# Mutating a nanobody against a Tremellomycetes ferroxidase

The target is a ferroxidase from Tremellomycetes: MTTEEYERVSERDMDTLHENLEILCEDFGQGDWEVEYSSGVMNLTIPSHGTYVINKQPPNQQIWISSPVSGPSRFDYVGSEEEGRWVHHRRPEVKLGELLDSEMREILSSEGVDGKEWAGTGLR

The starting nanobody, numbered sequentially rather than by an antibody scheme, is: QVQLQESGGGLVQAGGSLRLSCVASGRLDDNYAMVWFRQAPGKERKFVAAILGSIINYAESVKGRFTISRDNAKNTVHLQMNSLKPEDTAVYYCHSEHLLGDLEYWGKGTQVTVSS

Co-folded model of the target and the binder:
């Protein structure tokens, strides 16, 4: 994929993620969850569980995460700009959106909150 | 090419402490994430702790009991394990991965056994 294609898809999807994690924090997050996105680096702070770090990685055309649930992982964009997905670089059955949705709902459940009402990250 | 070697495992009673070390044969700069995983018999390998520059994360099950630290001058990562429980029994693996490339390394593991 070209550098221009990577920048478009990565920024689109990071913006989508940021928007939906803001909703997570505001509507479900117990008042002390925070998300910040600046200069390609996203931090989601969940005091009871730790901090997610989610970064753009332009040299590899990847999104990198550090999860307090599953640890660090890198994701490749696979498919067309409109229909592609971020796929785990080693485990092709694992997608970034599904992983984060699953982990966030697990965390919400551990806090006594029904995560089904959160629409998810919005990532495919 | 880098090799990782874990040490410090062993048998300890519940409530005890162990300090694991992971020594790299080559210099690993701050572009390498350094991670501890563990694998109990018959189970999948699970995340324990990671250090990435100034960012440190722990699995919920070890938060408050385990501390990860990194000594770049000695190419060493440590895992201080306090208040050990029988469920901490596992082979502990050191892992490193370059954030900007395809290079990754795994150690051979060190056994930790916590008796009740």
């Amino acid at each position: 994929m070209t550098t221009e294609e990577y920048e478009r898809v990565s920024e689109r999807d990071m913006d989508t993620l940021h928007e939906n994690l803001e909703i997570l924090c505001e509507d479900f997050g117990q008042g002390d969850w925070e998300v910040e996105y600046s200069s390609g680096v996203m931090n989601l702070t969940i005091p009871s569980h730790g901090t997610y770090v989610i970064n753009k990685q332009p040299p590899n055309q990847q999104i990198w995460i550090s999860s307090p649930v599953s640890g660090p992982s890198r994701f490749d964009y696979v498919g067309s700009e409109e229909e592609g997905r971020w796929v785990h670089h080693r485990r092709p059955e694992v997608k970034l959106g599904e992983l984060l949705d699953s982990e966030m709902r697990e965390i919400l459940s551990s806090e006594g909150v029904d995560g089904k009402e959160w629409a998810g990250t919005g990532l495919r | 090419q880098v090799q990782l070697q874990e040490s410090g495992g062993g048998l300890v009673q519940a409530g005890g402490s162990l300090r694991l070390s992971c020594v790299a044969s080559g210099r690993l700069d701050d572009n390498y994430a350094m991670v501890w995983f563990r694998q109990a018999p018959g189970k999948e390998r699970k995340f324990v702790a990671a250090i990435l520059g100034s960012i440190i994360n722990y699995a919920e099950s070890v938060k408050g009991r385990f501390t990860i630290s990194r000594d770049n001058a000695k190419n060493t990562v440590h895992l201080q394990m306090n208040s050990l429980k029988p469920e901490d029994t596992a082979v502990y693996y050191c892992h490193s991965e370059h954030l900007l490339g395809d290079l990754e390394y795994w150690g051979k593991g060190t056994q930790v056994t916590v008796s009740s």

Every structure here is computed rather than measured, so read each effect on binding as a prediction.

## The CDR2 and CDR3 loops

The first candidate carries N57Q+L100D, and there is reason to expect that it binds about as strongly as the starting design, our initial baseline. In that design, binder Asn57 in CDR2 hydrogen-bonds to target Ser66 and the Thr51 backbone and rests against Pro68. In CDR3, the backbone of binder Leu100 bonds to target Asn60. The candidate cannot be placed reliably on the target, so the fate of these contacts is unknown. Neither mutation is kept.

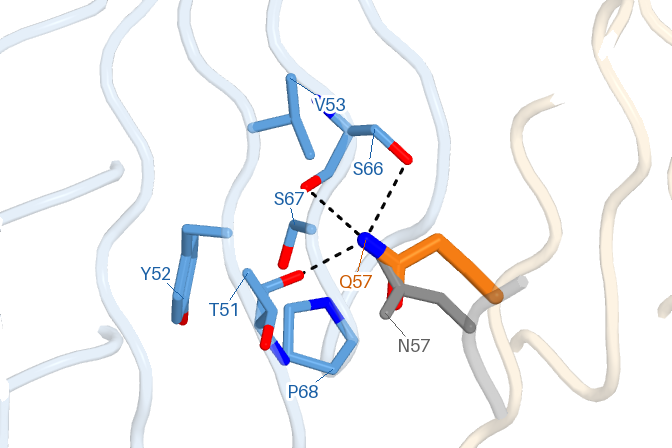
N57Q near target Thr51, Ser66 and Pro68, with the old side chain in gray, the new one in orange and target residues in blue. Dashes in these pictures mark polar contacts in a single prediction; the text counts only contacts that most of the models share.

The predicted outcome of L100D alone is a loss of binding. A negative charge replaces a hydrocarbon side chain near target Asn60, and may be costly to withdraw from water. The comparison with the first candidate hints that binder Gln57 offsets the penalty, but neither has a dependable pose to show how. The baseline stands.

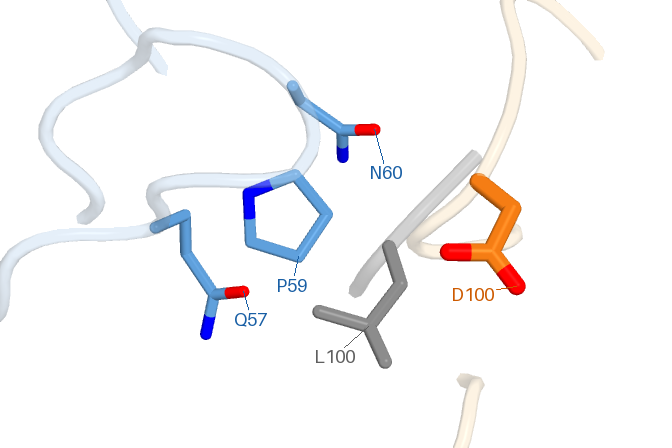
L100D beside target Gln57, Pro59 and Asn60.

For L99P+L100Y, the computed binding call is a large gain. Binder Pro99 packs against target Trp64 as leucine did, but its backbone hydrogen bond moves from target Asn60 to Gln57. Binder Tyr100 gives up the backbone bond to target Asn60 and only brushes Val41, Asn55, Lys56 and Gln57.

The whole nanobody shifts. Binder Phe37 meets target Pro72, binder Ile55 meets target Thr51, and binder Lys63 exchanges the backbone of target Pro47 for that of His49. Binder Asn57 and Glu60 let go of target Ser66 and His49, respectively. Proline restricts backbone rotation and may hold CDR3 in a suitable shape, although this candidate cannot separate the two mutations. Both enter the new baseline.

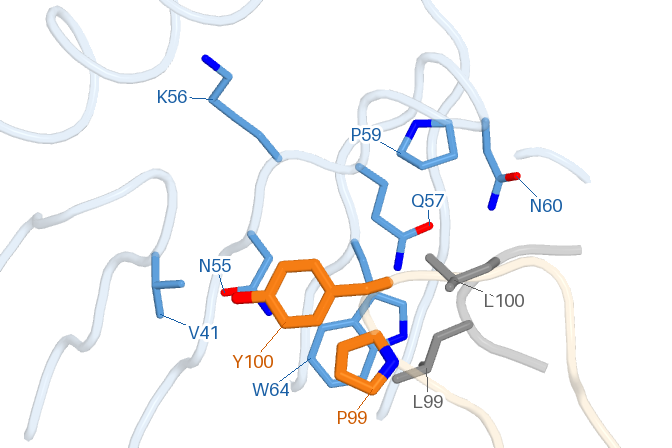
L99P+L100Y among target Asn55, Gln57, Asn60 and Trp64.

What Y100G produces, in the prediction, is essentially unaltered binding. The tyrosine's light contacts give way to a backbone hydrogen bond with target Gln57, and binder Phe37 leaves target Pro72. The ring thus appears dispensable, though the new bond may compensate for its removal. The baseline retains Tyr100.

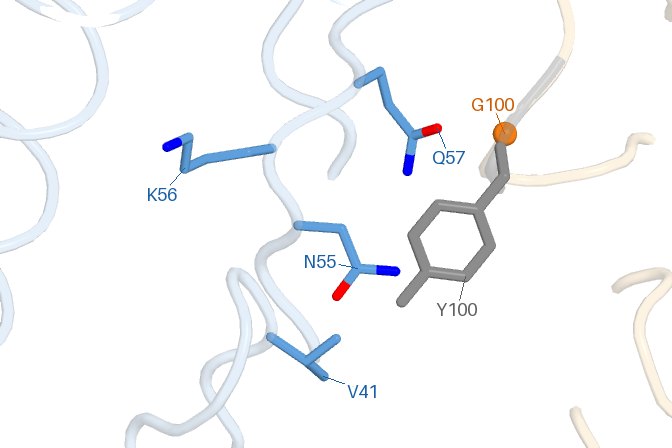
Y100G with target Val41, Asn55, Lys56 and Gln57.

## Around target Trp64 and the arginines

With D30S+A33I, the nanobody is predicted to bind the target more tightly. Both positions lie in CDR1. Residue 30 has no lasting target contact before or after, while residue 33 packs against target Trp64 in both forms. The larger isoleucine plausibly covers more of the indole ring, but its share is not isolated. Binder Tyr100 also gains a hydrogen bond to target Asn55, while binder Phe37 and Glu97 lose their packing against target Pro72 and Trp64, respectively. This candidate becomes the baseline.

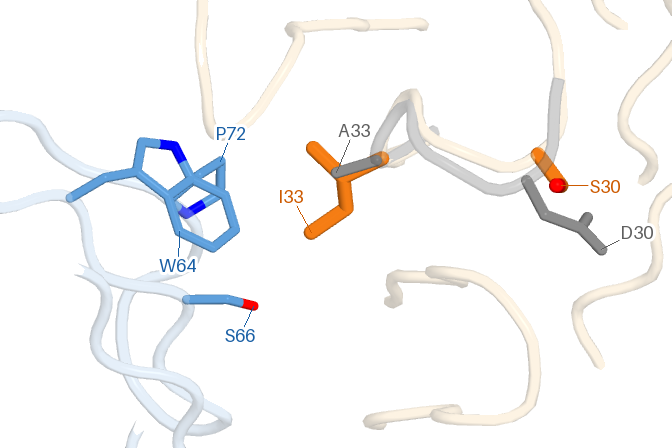
D30S+A33I with target Trp64, Ser66 and Pro72.

There is reason to expect that L52A+E104M makes binding much weaker. In the baseline, Leu52 of CDR2 lies against target Trp64, and Glu104 of CDR3 forms a salt bridge with target Arg90. Alanine has less reach than leucine, and methionine has no charge to offer an arginine. Either could account for the loss, but no trustworthy pose is available to decide. The pair is discarded.

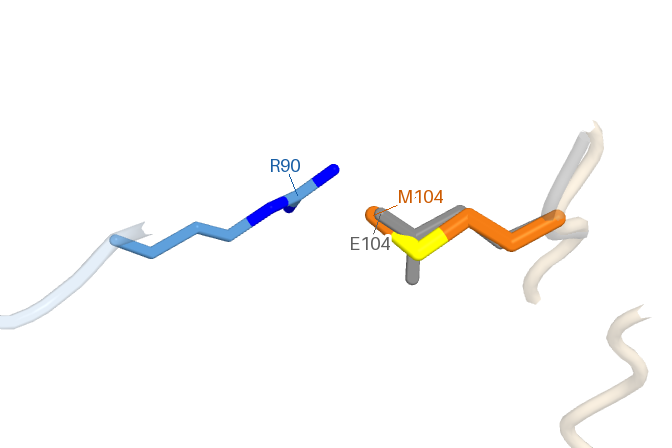
E104M near target Arg90, with the variant laid onto the earlier design's pose.

For E97W+G101E, the modelled outcome is a large loss of target engagement. Binder Glu97 in CDR3 ordinarily hydrogen-bonds to target Trp64, packs against Pro72 and pairs its charge with Arg74. The backbone of binder Gly101 bonds to the same arginine. Tryptophan removes the charge at 97, and both mutations add bulk, so disruption here seems likely, although the candidate's placement is uncertain. The baseline is unchanged.

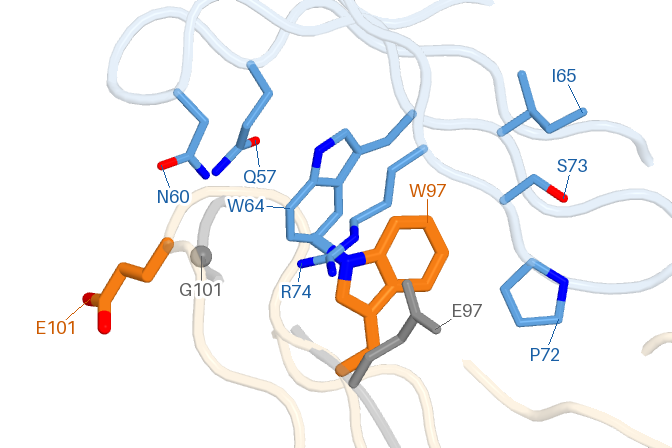
E97W+G101E around target Asn60, Trp64, Pro72 and Arg74.

## The rim near target Pro68

The computed call for Y58F is no appreciable change in binding. Binder Tyr58 in CDR2 only grazes target His49 and Pro68, and phenylalanine does the same. The hydroxyl group that distinguishes them apparently contributes little, and the mutation is not adopted.

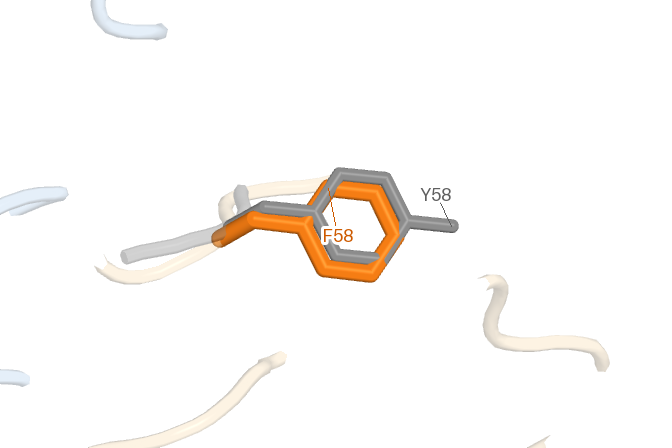
Y58F, with no target residue near enough to be drawn.

What Y58M is expected to produce is tighter binding. Flexible methionine replaces the rigid ring, keeping a glancing contact with target Pro68 and losing the one with His49. No new interaction appears, so the contacts do not explain the gain. Met58 joins the baseline.

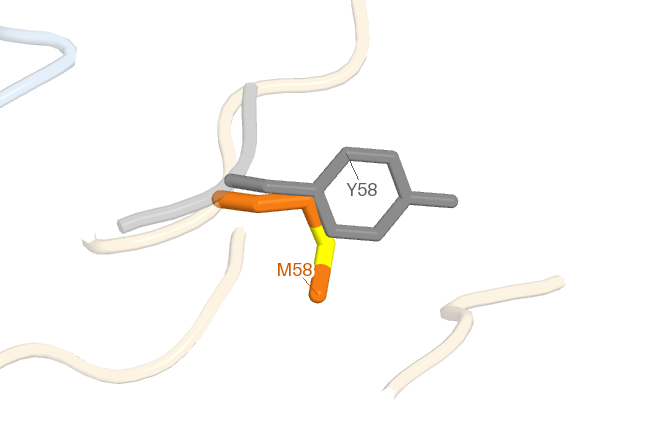
Y58M, with no target residue within drawing range.

## The target's strand face and its borders

As for E97F, the nanobody is predicted to bind far more loosely. Phenylalanine packs against target Trp64, Pro72 and Arg74, but cannot reproduce glutamate's hydrogen bond to Trp64 or its salt bridge with Arg74. Binder Glu104 picks up a salt bridge to that arginine without rescuing the result. Because this mutation stands alone, it gives good grounds to infer that position 97 needs polar and charge complementarity more than added contact surface. Glu97 stays.

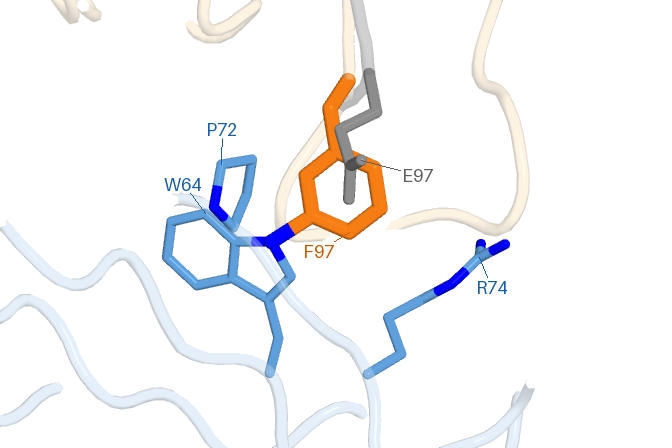
E97F against target Trp64, Pro72 and Arg74.

There is reason to expect that L52V+Y100R greatly weakens binding. Binder Val52, a carbon shorter than leucine, loses the packing against target Trp64 and finds no steady partner. Binder Arg100 packs against target Gln57 and bonds to it through the backbone, a closer association than tyrosine had. Both candidates that shorten Leu52 fare badly, suggesting that its reach matters, though each carries another mutation. Neither change is retained.

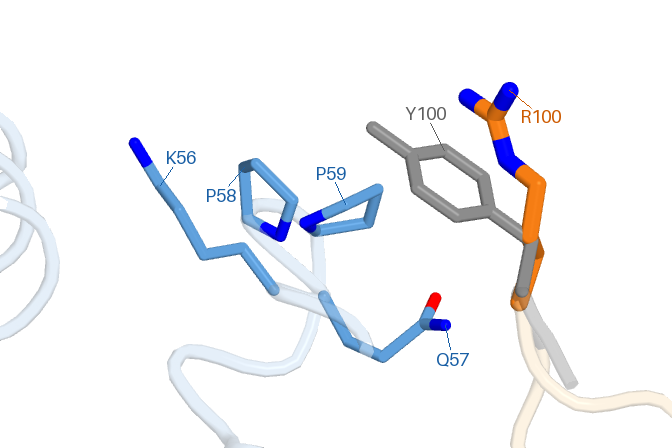
Y100R beside target Lys56, Gln57, Pro58 and Pro59.

The predicted outcome of I55Q+P99L is a steep loss of binding. In CDR2, Ile55 packs against target Thr51, whereas polar Gln55 merely skims target Trp64. Binder Leu99 still packs against Trp64 but lacks proline's backbone bond to target Gln57.

Some starting contacts return, joining binder Asn57 to target Ser66 and binder Glu60 to target His49, and binder Ile33 now reaches target Pro72. Meanwhile, binder Lys63 loses its bonds to the backbone of target Ser48 and His49, and binder Glu97 loses its bond to target Trp64. This partial reversal fits the idea that Pro99 supports the shifted pose, though Gln55 may share responsibility. The baseline holds.

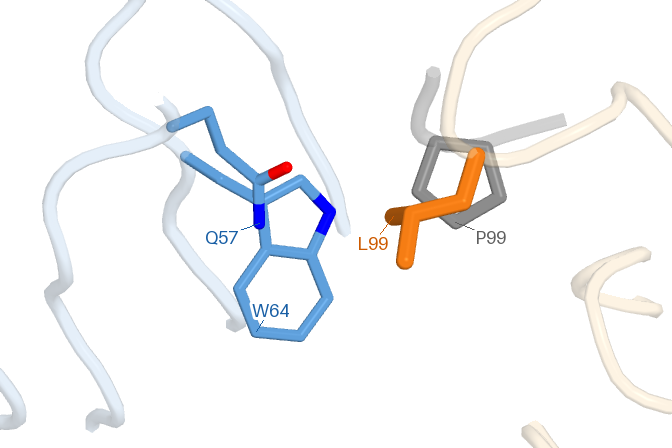
P99L with target Gln57 and Trp64, the old binder laid onto the new pose.

For I33W+P99R, the modelled binding call is a large loss. Binder Ile33 and Pro99 both present compact, nonpolar surfaces to target Trp64. A bulky tryptophan and a long, charged arginine may overcrowd that site, but the candidate has no reliable pose against which to check this. Both mutations are dropped.

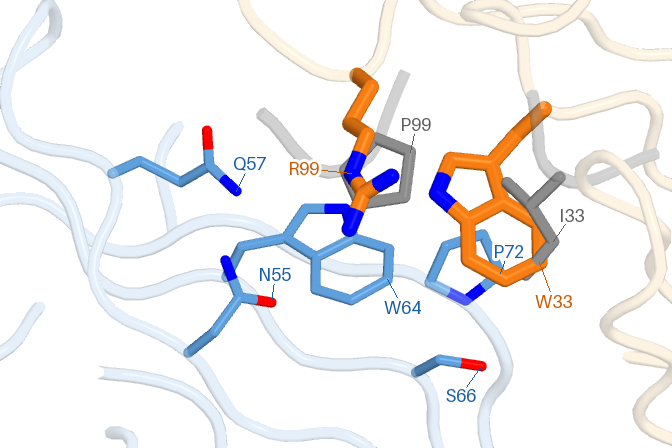
I33W+P99R near target Gln57, Trp64, Ser66 and Pro72.

What D102N produces is predicted binding much like the baseline's. This CDR3 residue makes only faint contact with target Asn60 and Arg74, whether as acid or amide. The contrast with binder Glu97 is instructive: an acid that merely lies near an arginine, without forming a salt bridge, appears to add little. Asp102 remains.

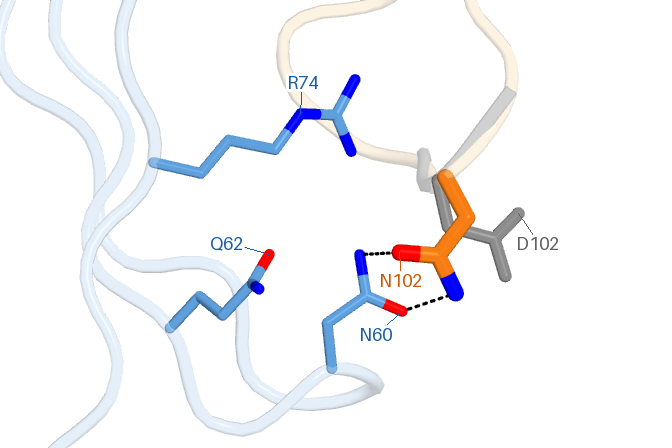
D102N near target Asn60, Gln62 and Arg74.

With I55S+G101K, the nanobody is expected to hold the target far more loosely. Small, polar Ser55 keeps only a trace of isoleucine's packing against target Thr51. Binder Lys101 preserves the backbone bond to target Arg74, but brings a positive charge near it and sacrifices glycine's flexibility. Lost hydrophobic packing would also fit the earlier Gln55 candidate, yet the lysine could be harmful too. The pair is set aside.

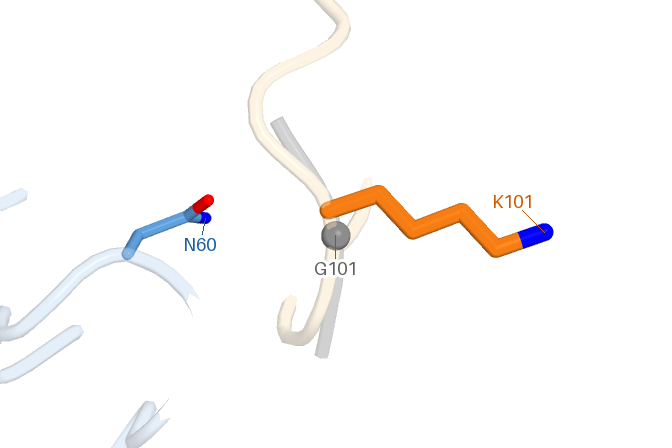
G101K beside target Asn60.

There is reason to expect that Y100I+E104Y makes binding weaker. Binder Ile100 replaces tyrosine's light contacts with packing against target Pro59 and a backbone bond to target Gln57, while binder Pro99 loses its own bond to that glutamine. Binder Tyr104 only skirts target Arg90, where glutamate formed a salt bridge, and framework Phe47 loses contact with target Val69. The missing charge pair is a plausible cause, though not an isolated one. The baseline is kept.

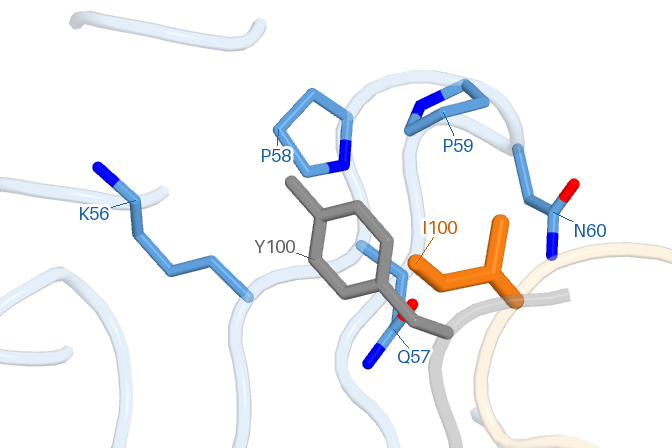
Y100I alongside target Gln57, Pro59 and Asn60.

The computed outcome of N57T for target engagement is a large loss. Binder Asn57 hydrogen-bonds to the backbone of target Thr51, in a strand, and rests against Pro68. Threonine is also polar, but it is shorter and branches close to the main chain, so it may fail to reach that backbone. Its pose is unresolved, but this reading fits the apparent tolerance of glutamine, another amide, in the first candidate. Asn57 is retained.

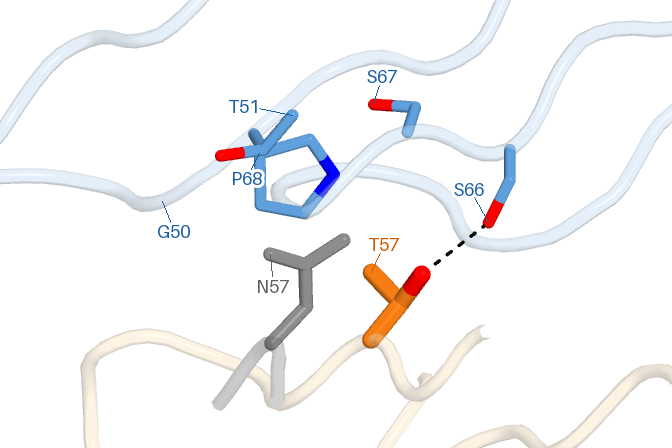
N57T near target Thr51, Ser66 and Pro68.

## The interface as a whole

The best design carries D30S+A33I+Y58M+L99P+L100Y. It has a confidently modelled interface and is predicted to bind far better than the starting nanobody.

Its sequence is: QVQLQESGGGLVQAGGSLRLSCVASGRLDSNYIMVWFRQAPGKERKFVAAILGSIINMAESVKGRFTISRDNAKNTVHLQMNSLKPEDTAVYYCHSEHPYGDLEYWGKGTQVTVSS

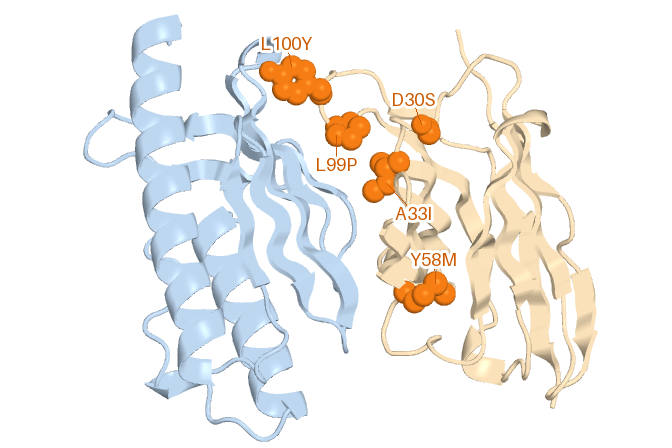
The whole final complex, with the target in pale blue, the binder in pale orange and side chains that differ from the start as orange spheres.

The predictions favor a binder that surrounds target Trp64 with moderately sized nonpolar side chains, here Ile33, Leu52 and Pro99, and sets a hydrophobic Ile55 against target Thr51. These preferences rest on paired mutations. Single mutations give firmer support to an acid at binder position 97, serving target Arg74 and Trp64, and an amide at binder position 57, reaching the target's Thr51 backbone. They also favor methionine at 58, for no evident structural reason.

Binder Glu104 opposite target Arg90 appears worth preserving, as do the CDR3 backbone bonds to target Gln57 and Arg74. Binder Val35 and Phe47 cover the target from Pro68 to Pro72, and binder Lys63 holds the backbone of target Ser48 and His49, although these binder positions are untested. Binder position 100 accepts glycine in place of tyrosine, and 102 accepts asparagine.

The predictions argue against an aromatic residue at binder position 97, threonine at 57 and aspartate introduced alone at 100. More tentatively, they discourage shortening Leu52, making Ile55 polar, removing the charge of Glu104, or crowding positions 33, 99 and 101 with large or charged side chains.